The binder discussed here covers a mixed surface of strands, short helical stretches and loops on a prolyl-tRNA synthetase associated domain-containing protein from Dorea. That surface includes hydrophobic side chains, charged side chains and part of the target's C-terminal tail. The binder is a minibinder of 63 residues.

Target sequence: MNVYHGRPEQMSGRSEREQKVYEFLDLLGIDYERADHEAAATIEACKEIDQALGVSMCKNLFLCNRRKTEYYLLLLPGEKPLRTKELSAQIPTTRLSFASGEDMEEYLHVTPGSATVLALLFDTDQKVKLLVDEELLREDYIGCHPCVNTSSLKIQNEDLFGKILKALNRDFIVVHLSGGEADGEKTKIRGER

Starting binder sequence: MIEFEDADEVLEFLGQQQEAKALKYIQRFVKEFPDNTKLWEKIFKRFPEFKEQLEEILKKYRK

Predicted structure:
Amino acid sequence: MNVYHGRPEQMSGRSEREQKVYEFLDLLGIDYERADHEAAATIEACKEIDQALGVSMCKNLFLCNRRKTEYYLLLLPGEKPLRTKELSAQIPTTRLSFASGEDMEEYLHVTPGSATVLALLFDTDQKVKLLVDEELLREDYIGCHPCVNTSSLKIQNEDLFGKILKALNRDFIVVHLSGGEADGEKTKIRGER
Amino acid sequence: MIEFEDADEVLEFLGQQQEAKALKYIQRFVKEFPDNTKLWEKIFKRFPEFKEQLEEILKKYRK
Repeated sequence: MNVYHGRPEQMSGRSEREQKVYEFLDLLGIDYERADHEAAATIEACKEIDQALGVSMCKNLFLCNRRKTEYYLLLLPGEKPLRTKELSAQIPTTRLSFASGEDMEEYLHVTPGSATVLALLFDTDQKVKLLVDEELLREDYIGCHPCVNTSSLKIQNEDLFGKILKALNRDFIVVHLSGGEADGEKTKIRGER
Repeated sequence: MIEFEDADEVLEFLGQQQEAKALKYIQRFVKEFPDNTKLWEKIFKRFPEFKEQLEEILKKYRK
């Protein structure tokens, strides 16, 4: 798998959103590495991409409150499990749940599977609040998608949380997620019991 | 631990994942919810490409 620096030489066949992401990054003078690939259908394919870039892709989860009046994008390390009860206790809102694919397209302008912090470029009304797990802030590099699941980027931590978010006029809330315990890794579905 | 209100929220979560990671979660659900027929109907409708392999694995746990 080849790793490139900067934007693709050929933009033909890439979505407008992907192209706008590269234009935005270049306007800010961001140095980034890029891998182009098919959508990863296996964990082995995901590992190949991460190994080629030297960074694990961060996890991007799109959440909302029960009233669907507030929307959140949560960034956390890709291997880290989420305990929604733990997260909800740290945000001044009611219980958080996962937003729908329709909400993702409406507010982040990406299809399911392509959620990324870089989609905030398109949230011009700032309807999405950003939550960042503290562990991610200690990484030297952040792996994320350019609003498509067929490319992966490696961006310096200071560039993402400093230059990029500052240019978007975005604050974020730091959250402290434990990553769970063995008992806390089990899934529950309440309404189906 | 992830807690979901219902099967529809599970599908919303899975739809946010990269395909490979969605499959990893679905394989865990085989062990956790082998007898939840409505969940599996929704999963197979959303991810028909996984149906054949997962139905075979589900037989192992559905006893």

Every structure and effect described below comes from a computer model's assessment of the interface, and none is measured. Each mutant carries one or more swaps and is compared with the parent sequence, meaning the best design up to that point.

## Mutant 1: E5K

Binder E5, in the N-terminal loop, changes from an acid to a base. The model cannot place the starting binder reliably, so the glutamate has no known partner. Predicted binding is about the same, and the swap is dropped. The mutant is just as hard to place, leaving no contacts to interpret.

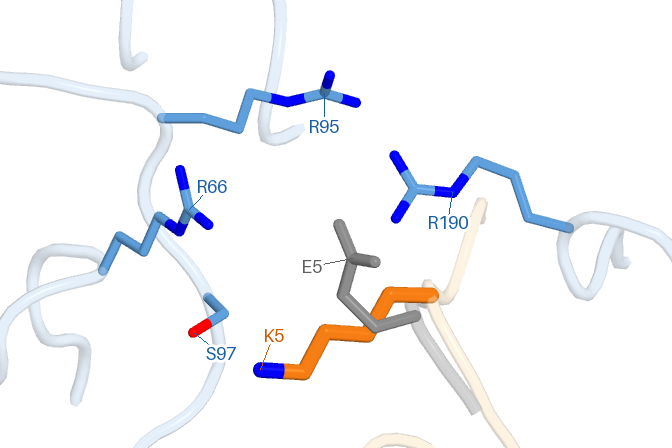
E5K is shown with the old side chain in gray, the new one in orange, and target R66, R95, S97 and R190 in blue. Here and below, any dashes link polar atoms that lie close in one sampled model; the text follows the consensus of the predictions, so the two can differ.

## Mutant 2: F29M

In the binder's second helix, aromatic F29, whose contacts are undefined, becomes a flexible methionine. The modelled interaction hardly changes, so F29 stays. M29 only grazes target T187, and such a faint contact probably adds little.

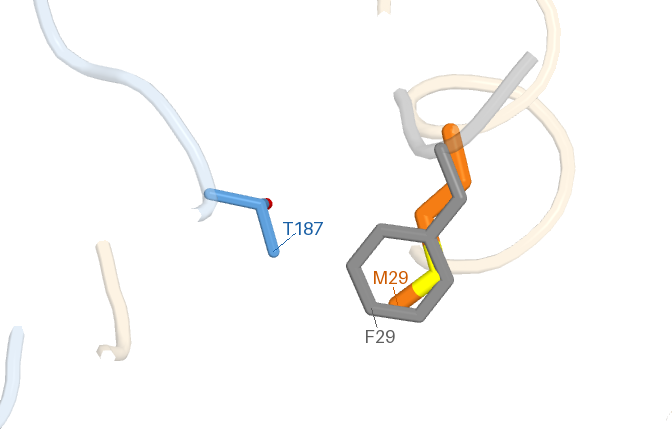
F29M is shown beside target T187.

## Mutant 3: F33V

Binder F33 lies in the loop after the second helix and has no assignable partner in the parent sequence. Swapping it for the smaller valine is computed to be neutral, and phenylalanine is retained. The binder's position on the target remains uncertain.

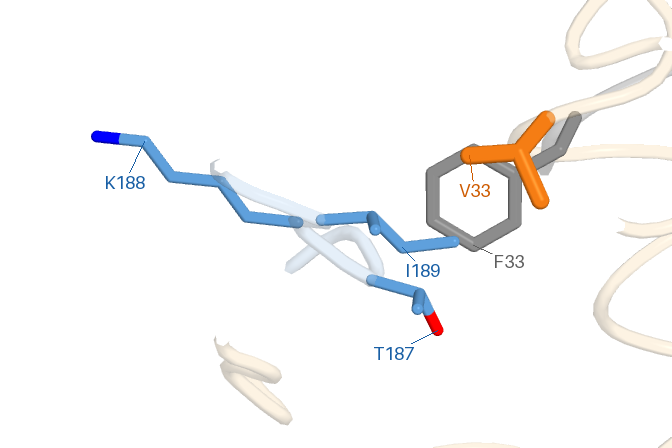
F33V is shown with target T187, K188 and I189.

## Mutant 4: E5R, D6Y and Q16Y

Two acids in the binder's N-terminal loop become arginine and tyrosine, while Q16 in the first helix also becomes tyrosine. None of the old residues has dependable contacts. Together the swaps are predicted to destabilize the complex, and all are discarded. No reliable placement emerges, and the loss cannot be assigned to any one swap.

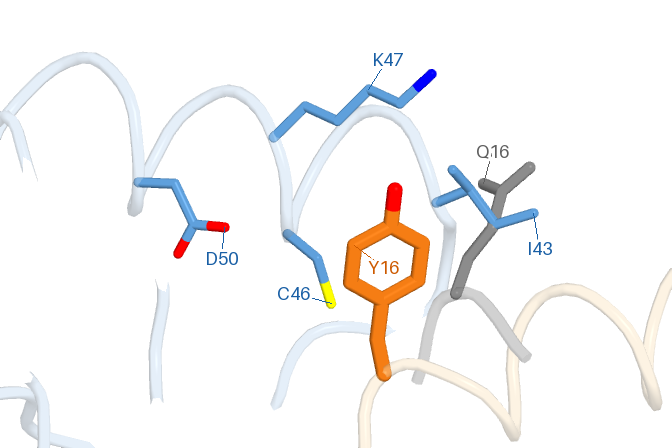
Q16Y is shown with target I43, C46, K47 and D50, with the old binder laid onto the new pose.

## Mutant 5: E19D

Binder E19, in the second helix and without an established partner, is shortened by one methylene group while keeping its charge. This leaves predicted binding essentially unchanged, and the parent sequence stands. Where the binder sits is still unresolved.

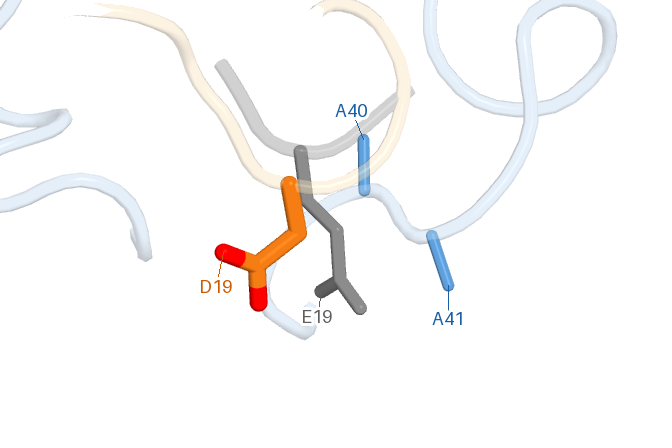
E19D is shown near target A40 and A41.

## Mutant 6: E12Y

A bulky tyrosine replaces E12 in the binder's first helix, where the glutamate's contacts are unknown. The modelled interaction gets weaker, so E12 remains. The mutant's placement is too uncertain to explain the loss.

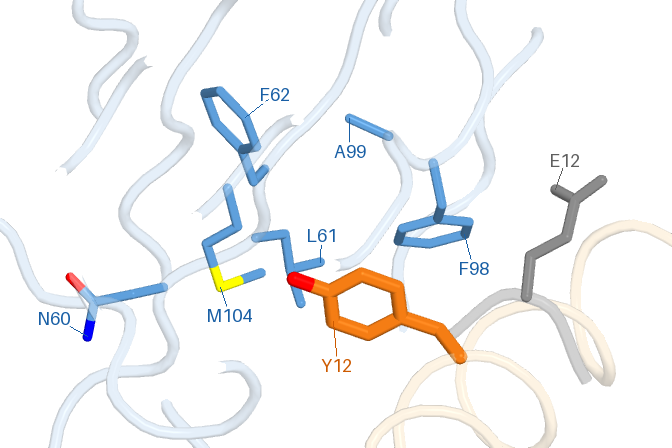
E12Y is shown with target N60, L61, F62, F98, A99 and M104, with the old binder superimposed on the new pose.

## Mutant 7: E5D

Binder loop residue E5, still with no clear partner, becomes the shorter aspartate. The swap makes no appreciable difference to predicted binding and is not kept. D5 does form a salt bridge with target R66, a reminder that a plausible charge pair need not improve the interface as a whole.

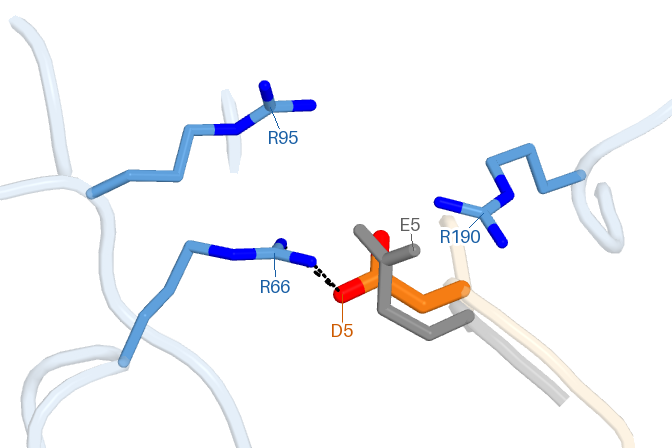
E5D is shown with target R66, R95 and R190.

## Mutant 8: Q16F

Q16 in the binder's first helix, its contacts undetermined, trades a polar amide for a phenyl ring. This is computed to be unfavorable, and glutamine stays. Phenylalanine adds bulk and cannot make the amide's hydrogen bonds, but without a trustworthy placement neither can be established as the cause.

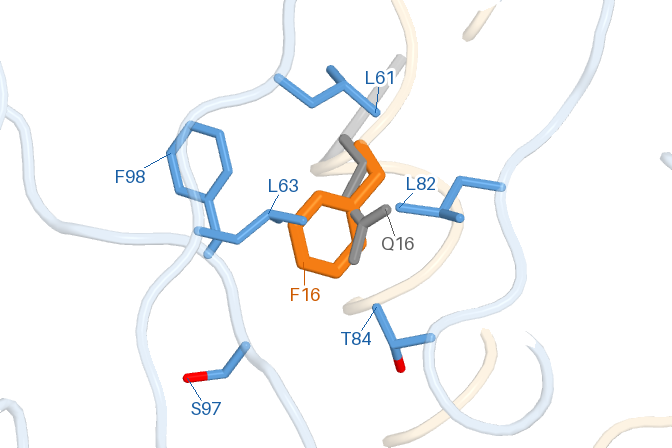
Q16F is shown with target L61, L63, L82, T84, S97 and F98, with the old binder overlaid on the new pose.

## Mutant 9: F4L, E9K and E12M

Binder loop residue F4 becomes leucine, and the first helix exchanges E9 and E12 for lysine and methionine. No partners can be assigned to the original residues. Predicted binding is weaker, and the parent sequence is retained. The model again fails to settle on a position, so contacts offer no explanation, and the three effects cannot be separated.

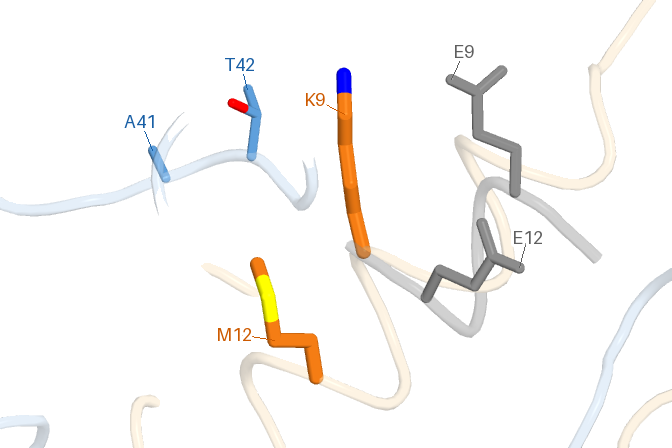
E12M and E9K are shown with target A41 and T42, with the old binder laid onto the new pose.

## Mutant 10: E9D

E9 in the binder's first helix, with no defined contacts, is shortened to aspartate. The modelled interaction gets stronger, and this mutant becomes the parent sequence.

D9 rests against target S97 and hydrogen bonds to the backbone of target F98. Aspartate holds its carboxylate closer to the helix and has fewer rotatable bonds than glutamate, which may suit a close approach to the target's main chain. The binder is now placed well enough for its other contacts to be read.

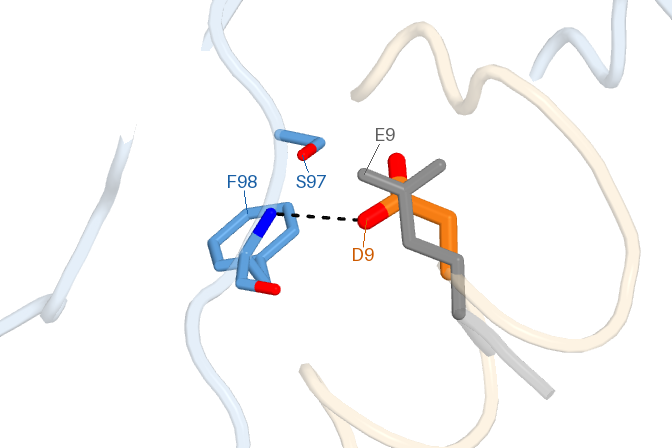
E9D is shown with target S97 and F98.

## Mutant 11: G15Q

Binder G15, in the first helix, only brushes target P112. Replacing it with glutamine is predicted to stabilize the complex, and the swap is carried forward.

Q15 packs against target P112 and makes a main-chain hydrogen bond with target G113, taking over that role from binder Q16. Nearby, binder E12 gains contacts with target A99 and G101. Binder M1 exchanges a hydrogen bond with target L82 for one with target E185, and binder E32 loses its bond to the backbone of target T187. The gain may reflect better packing, a steadier helix once the flexible glycine is gone, or these wider adjustments.

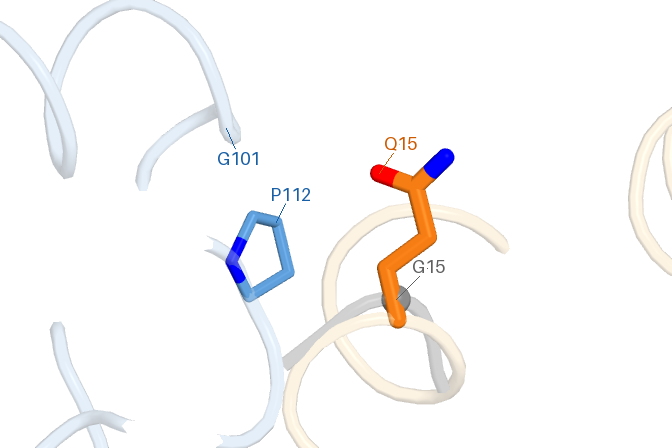
G15Q is shown with target G101 and P112.

## Mutant 12: F33N

Binder loop residue F33 now lies against T187, K188 and I189 in the target's tail. With a small, polar asparagine in its place, predicted binding stays about level, and the parent sequence keeps F33.

N33 makes no lasting contact with the target, and the binder shifts. Its N-terminal residues give up bonds to target E185, K188 and R190 and engage target L82 and R83. These new contacts may compensate for the lost ones.

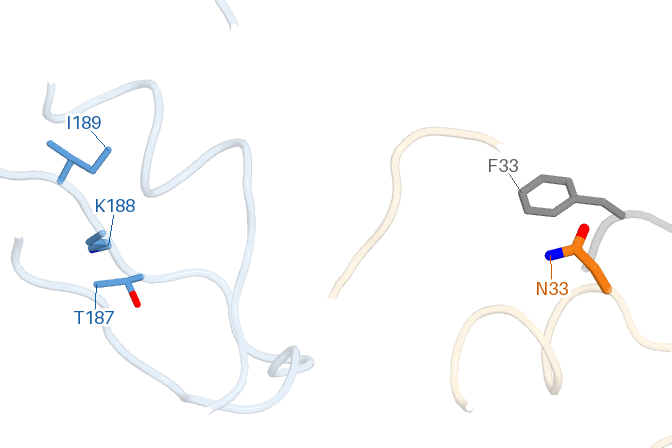
F33N is shown with target T187, K188 and I189.

## Mutant 13: E12N

Asparagine replaces E12 in the binder's first helix, where the glutamate lies along target F98, A99 and S100 and hydrogen bonds to the backbone of target G101. The swap is computed to be favorable and joins D9 and Q15 in the parent sequence.

N12 keeps the same packing partners but bonds to the backbone of target F98, the residue that binder D9 also engages. A short amide that can both donate and accept hydrogen bonds probably fits this stretch well, which is consistent with the earlier setback from bulky tyrosine. The gain comes even though binder E5 loses a salt bridge with target R190 and binder Q15 loses its packing against target P112.

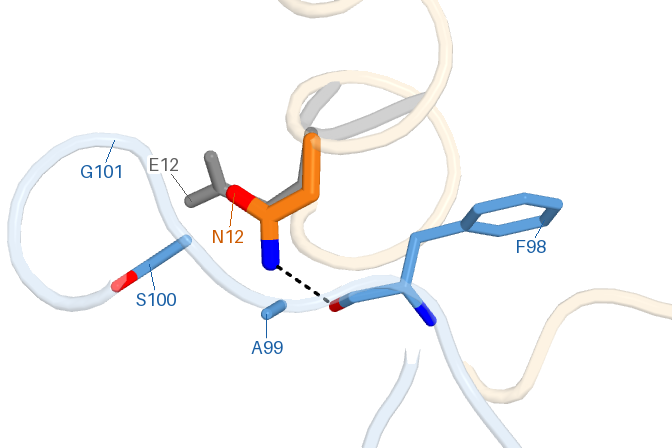
E12N is shown with target F98, A99, S100 and G101.

## Mutant 14: Q16N

In the binder's first helix, Q16 hydrogen bonds to the backbones of target F62 and A99 and packs against target F62 and M104. Asparagine keeps the amide on a shorter stem. Predicted binding is weaker, so Q16 is retained.

N16 contacts target L61, F98 and M104 and still bonds to target F62, but the bond to target A99 is gone. Farther away, binder E3 loses its links to target T84 and K85. Glutamine seems to have the reach to bridge two segments of target backbone. Asparagine appears too short, and the phenylalanine tried on an earlier parent sequence lacks the amide altogether.

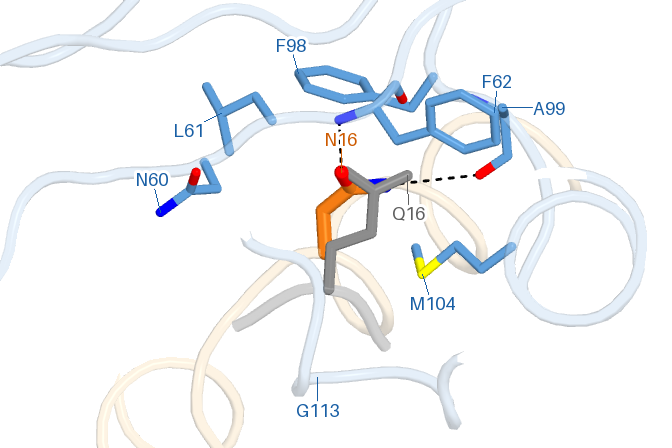
Q16N is shown with target N60, L61, F62, F98, A99, M104 and G113.

## Mutant 15: E32D

E32, in the binder's second helix, hydrogen bonds to target T187 and is here shortened to aspartate. The modelled interaction is about as strong as before, and the swap is left behind.

D32 sits against target K186 and T187 and bonds to both the side chain and backbone of the latter. Binder Y25 gains a hydrogen bond to target K59, while binder E3 moves its packing from target R190 to K188. Either acid seems adequate here, and the extra contacts bring no evident benefit.

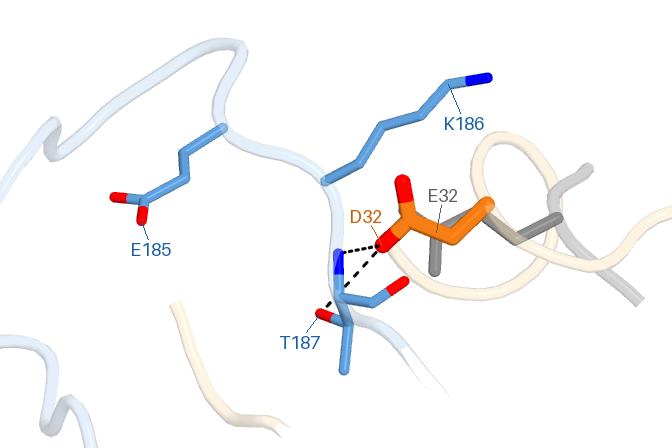
E32D is shown with target E185, K186 and T187.

## Mutant 16: A20P, K31R and N36F

In the binder's second helix, A20 becomes proline and K31 becomes arginine, and in the following loop N36 becomes phenylalanine. Beforehand, A20 contacts target A41, T42 and I43, K31 has no persistent partner, and N36 just reaches target I189 and E192. The combination is computed to be neutral, and the parent sequence is unchanged.

Binder P20 adds target A40 to its contacts, binder F36 settles against target I189 and E192, and binder R31 remains unengaged. Elsewhere, binder E3 gains packing against target K188 and binder E5 regains its salt bridge with target R190, while binder K21 loses one with target E79. The swaps may each matter little, or their effects may cancel.

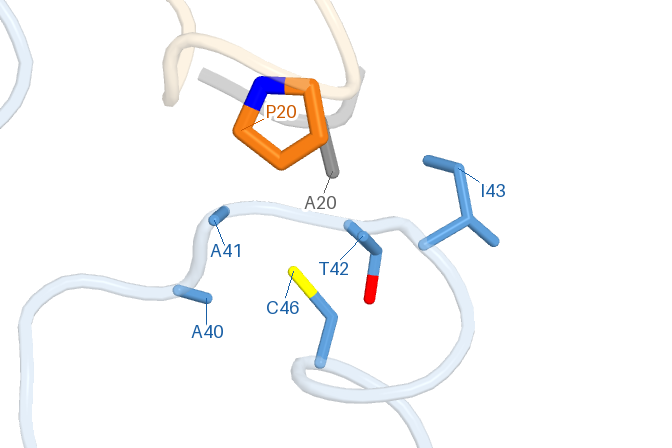
A20P is shown with target A40, A41, T42, I43 and C46.

## Mutant 17: I2M, A20P and K21Y

Binder loop residue I2, which packs against target F98 and shares a main-chain hydrogen bond with target K188, becomes methionine. In the second helix, proline replaces A20 beside target A41, T42 and I43, and tyrosine replaces K21, the salt-bridge partner of target E79. The trio is predicted to stabilize the complex, and all three swaps are kept.

Binder M2 preserves the main-chain bond but leaves target F98, and binder P20 again extends to target A40. Binder Y21 lays its ring against target I43 and C46 while hydrogen bonding to target E79. Binder K24 also gains packing against target I43, as does binder E3 against target K188. Contacts between binder E3 and target T84, and between binder F4 and target I189, are lost.

Tyrosine is a plausible contributor because it covers a hydrophobic patch while keeping a polar link to the acid, and because A20P also appears in a neutral mutant. No swap here is tested alone, however, so the credit belongs to the set.

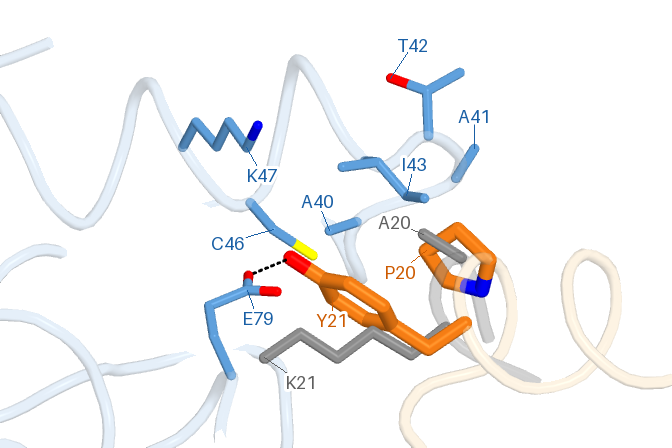
A20P and K21Y are shown with target A40, A41, T42, I43, C46, K47 and E79.

## The resulting design and what the target wants

The best design overall is mutant 17, which carries I2M, E9D, E12N, G15Q, A20P and K21Y. Its predicted binding is far stronger than that of the starting binder, and the model places its interface with confidence.

Final binder sequence: MMEFEDADDVLNFLQQQQEPYALKYIQRFVKEFPDNTKLWEKIFKRFPEFKEQLEEILKKYRK

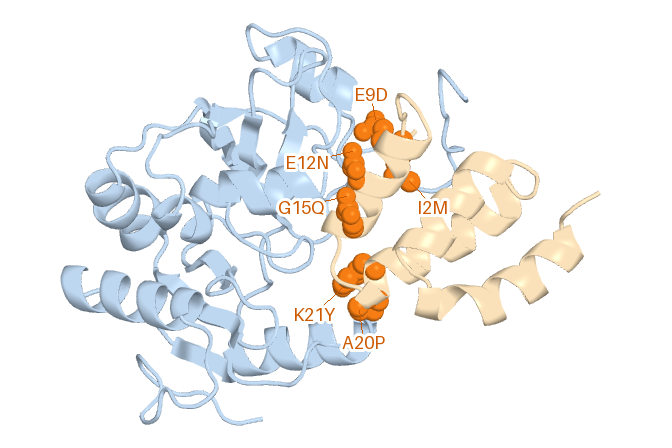
The whole final complex is shown with the target in pale blue, the binder in pale orange, and the side chains that differ from the start as orange spheres.

The predictions favor a first helix whose polar side chains have suitable lengths to meet the target's backbone. Short binder residues D9 and N12 bond to target F98, while the longer binder Q16 spans target F62 and A99. Glutamine is also preferred over glycine at binder position 15, next to target P112. Each of these preferences is supported by a single swap.

On the second helix, the predictions favor P20 and Y21 against the patch around target I43, though only as a set with binder M2. The target's tail is held by main-chain hydrogen bonds from binder M2, F4 and E5, and by further contacts from binder R28, F29, E32, F33 and N36. Single swaps at binder positions 5, 29, 32 and 33 change predicted binding little, although several are tested before the binder has a defined placement.

The swaps to avoid, according to the predictions, are tyrosine at binder position 12 and either phenylalanine or asparagine at position 16. Side-chain length has to be judged site by site, since removing one methylene group is computed to be favorable at binder position 9, neutral at position 32 and unfavorable at position 16.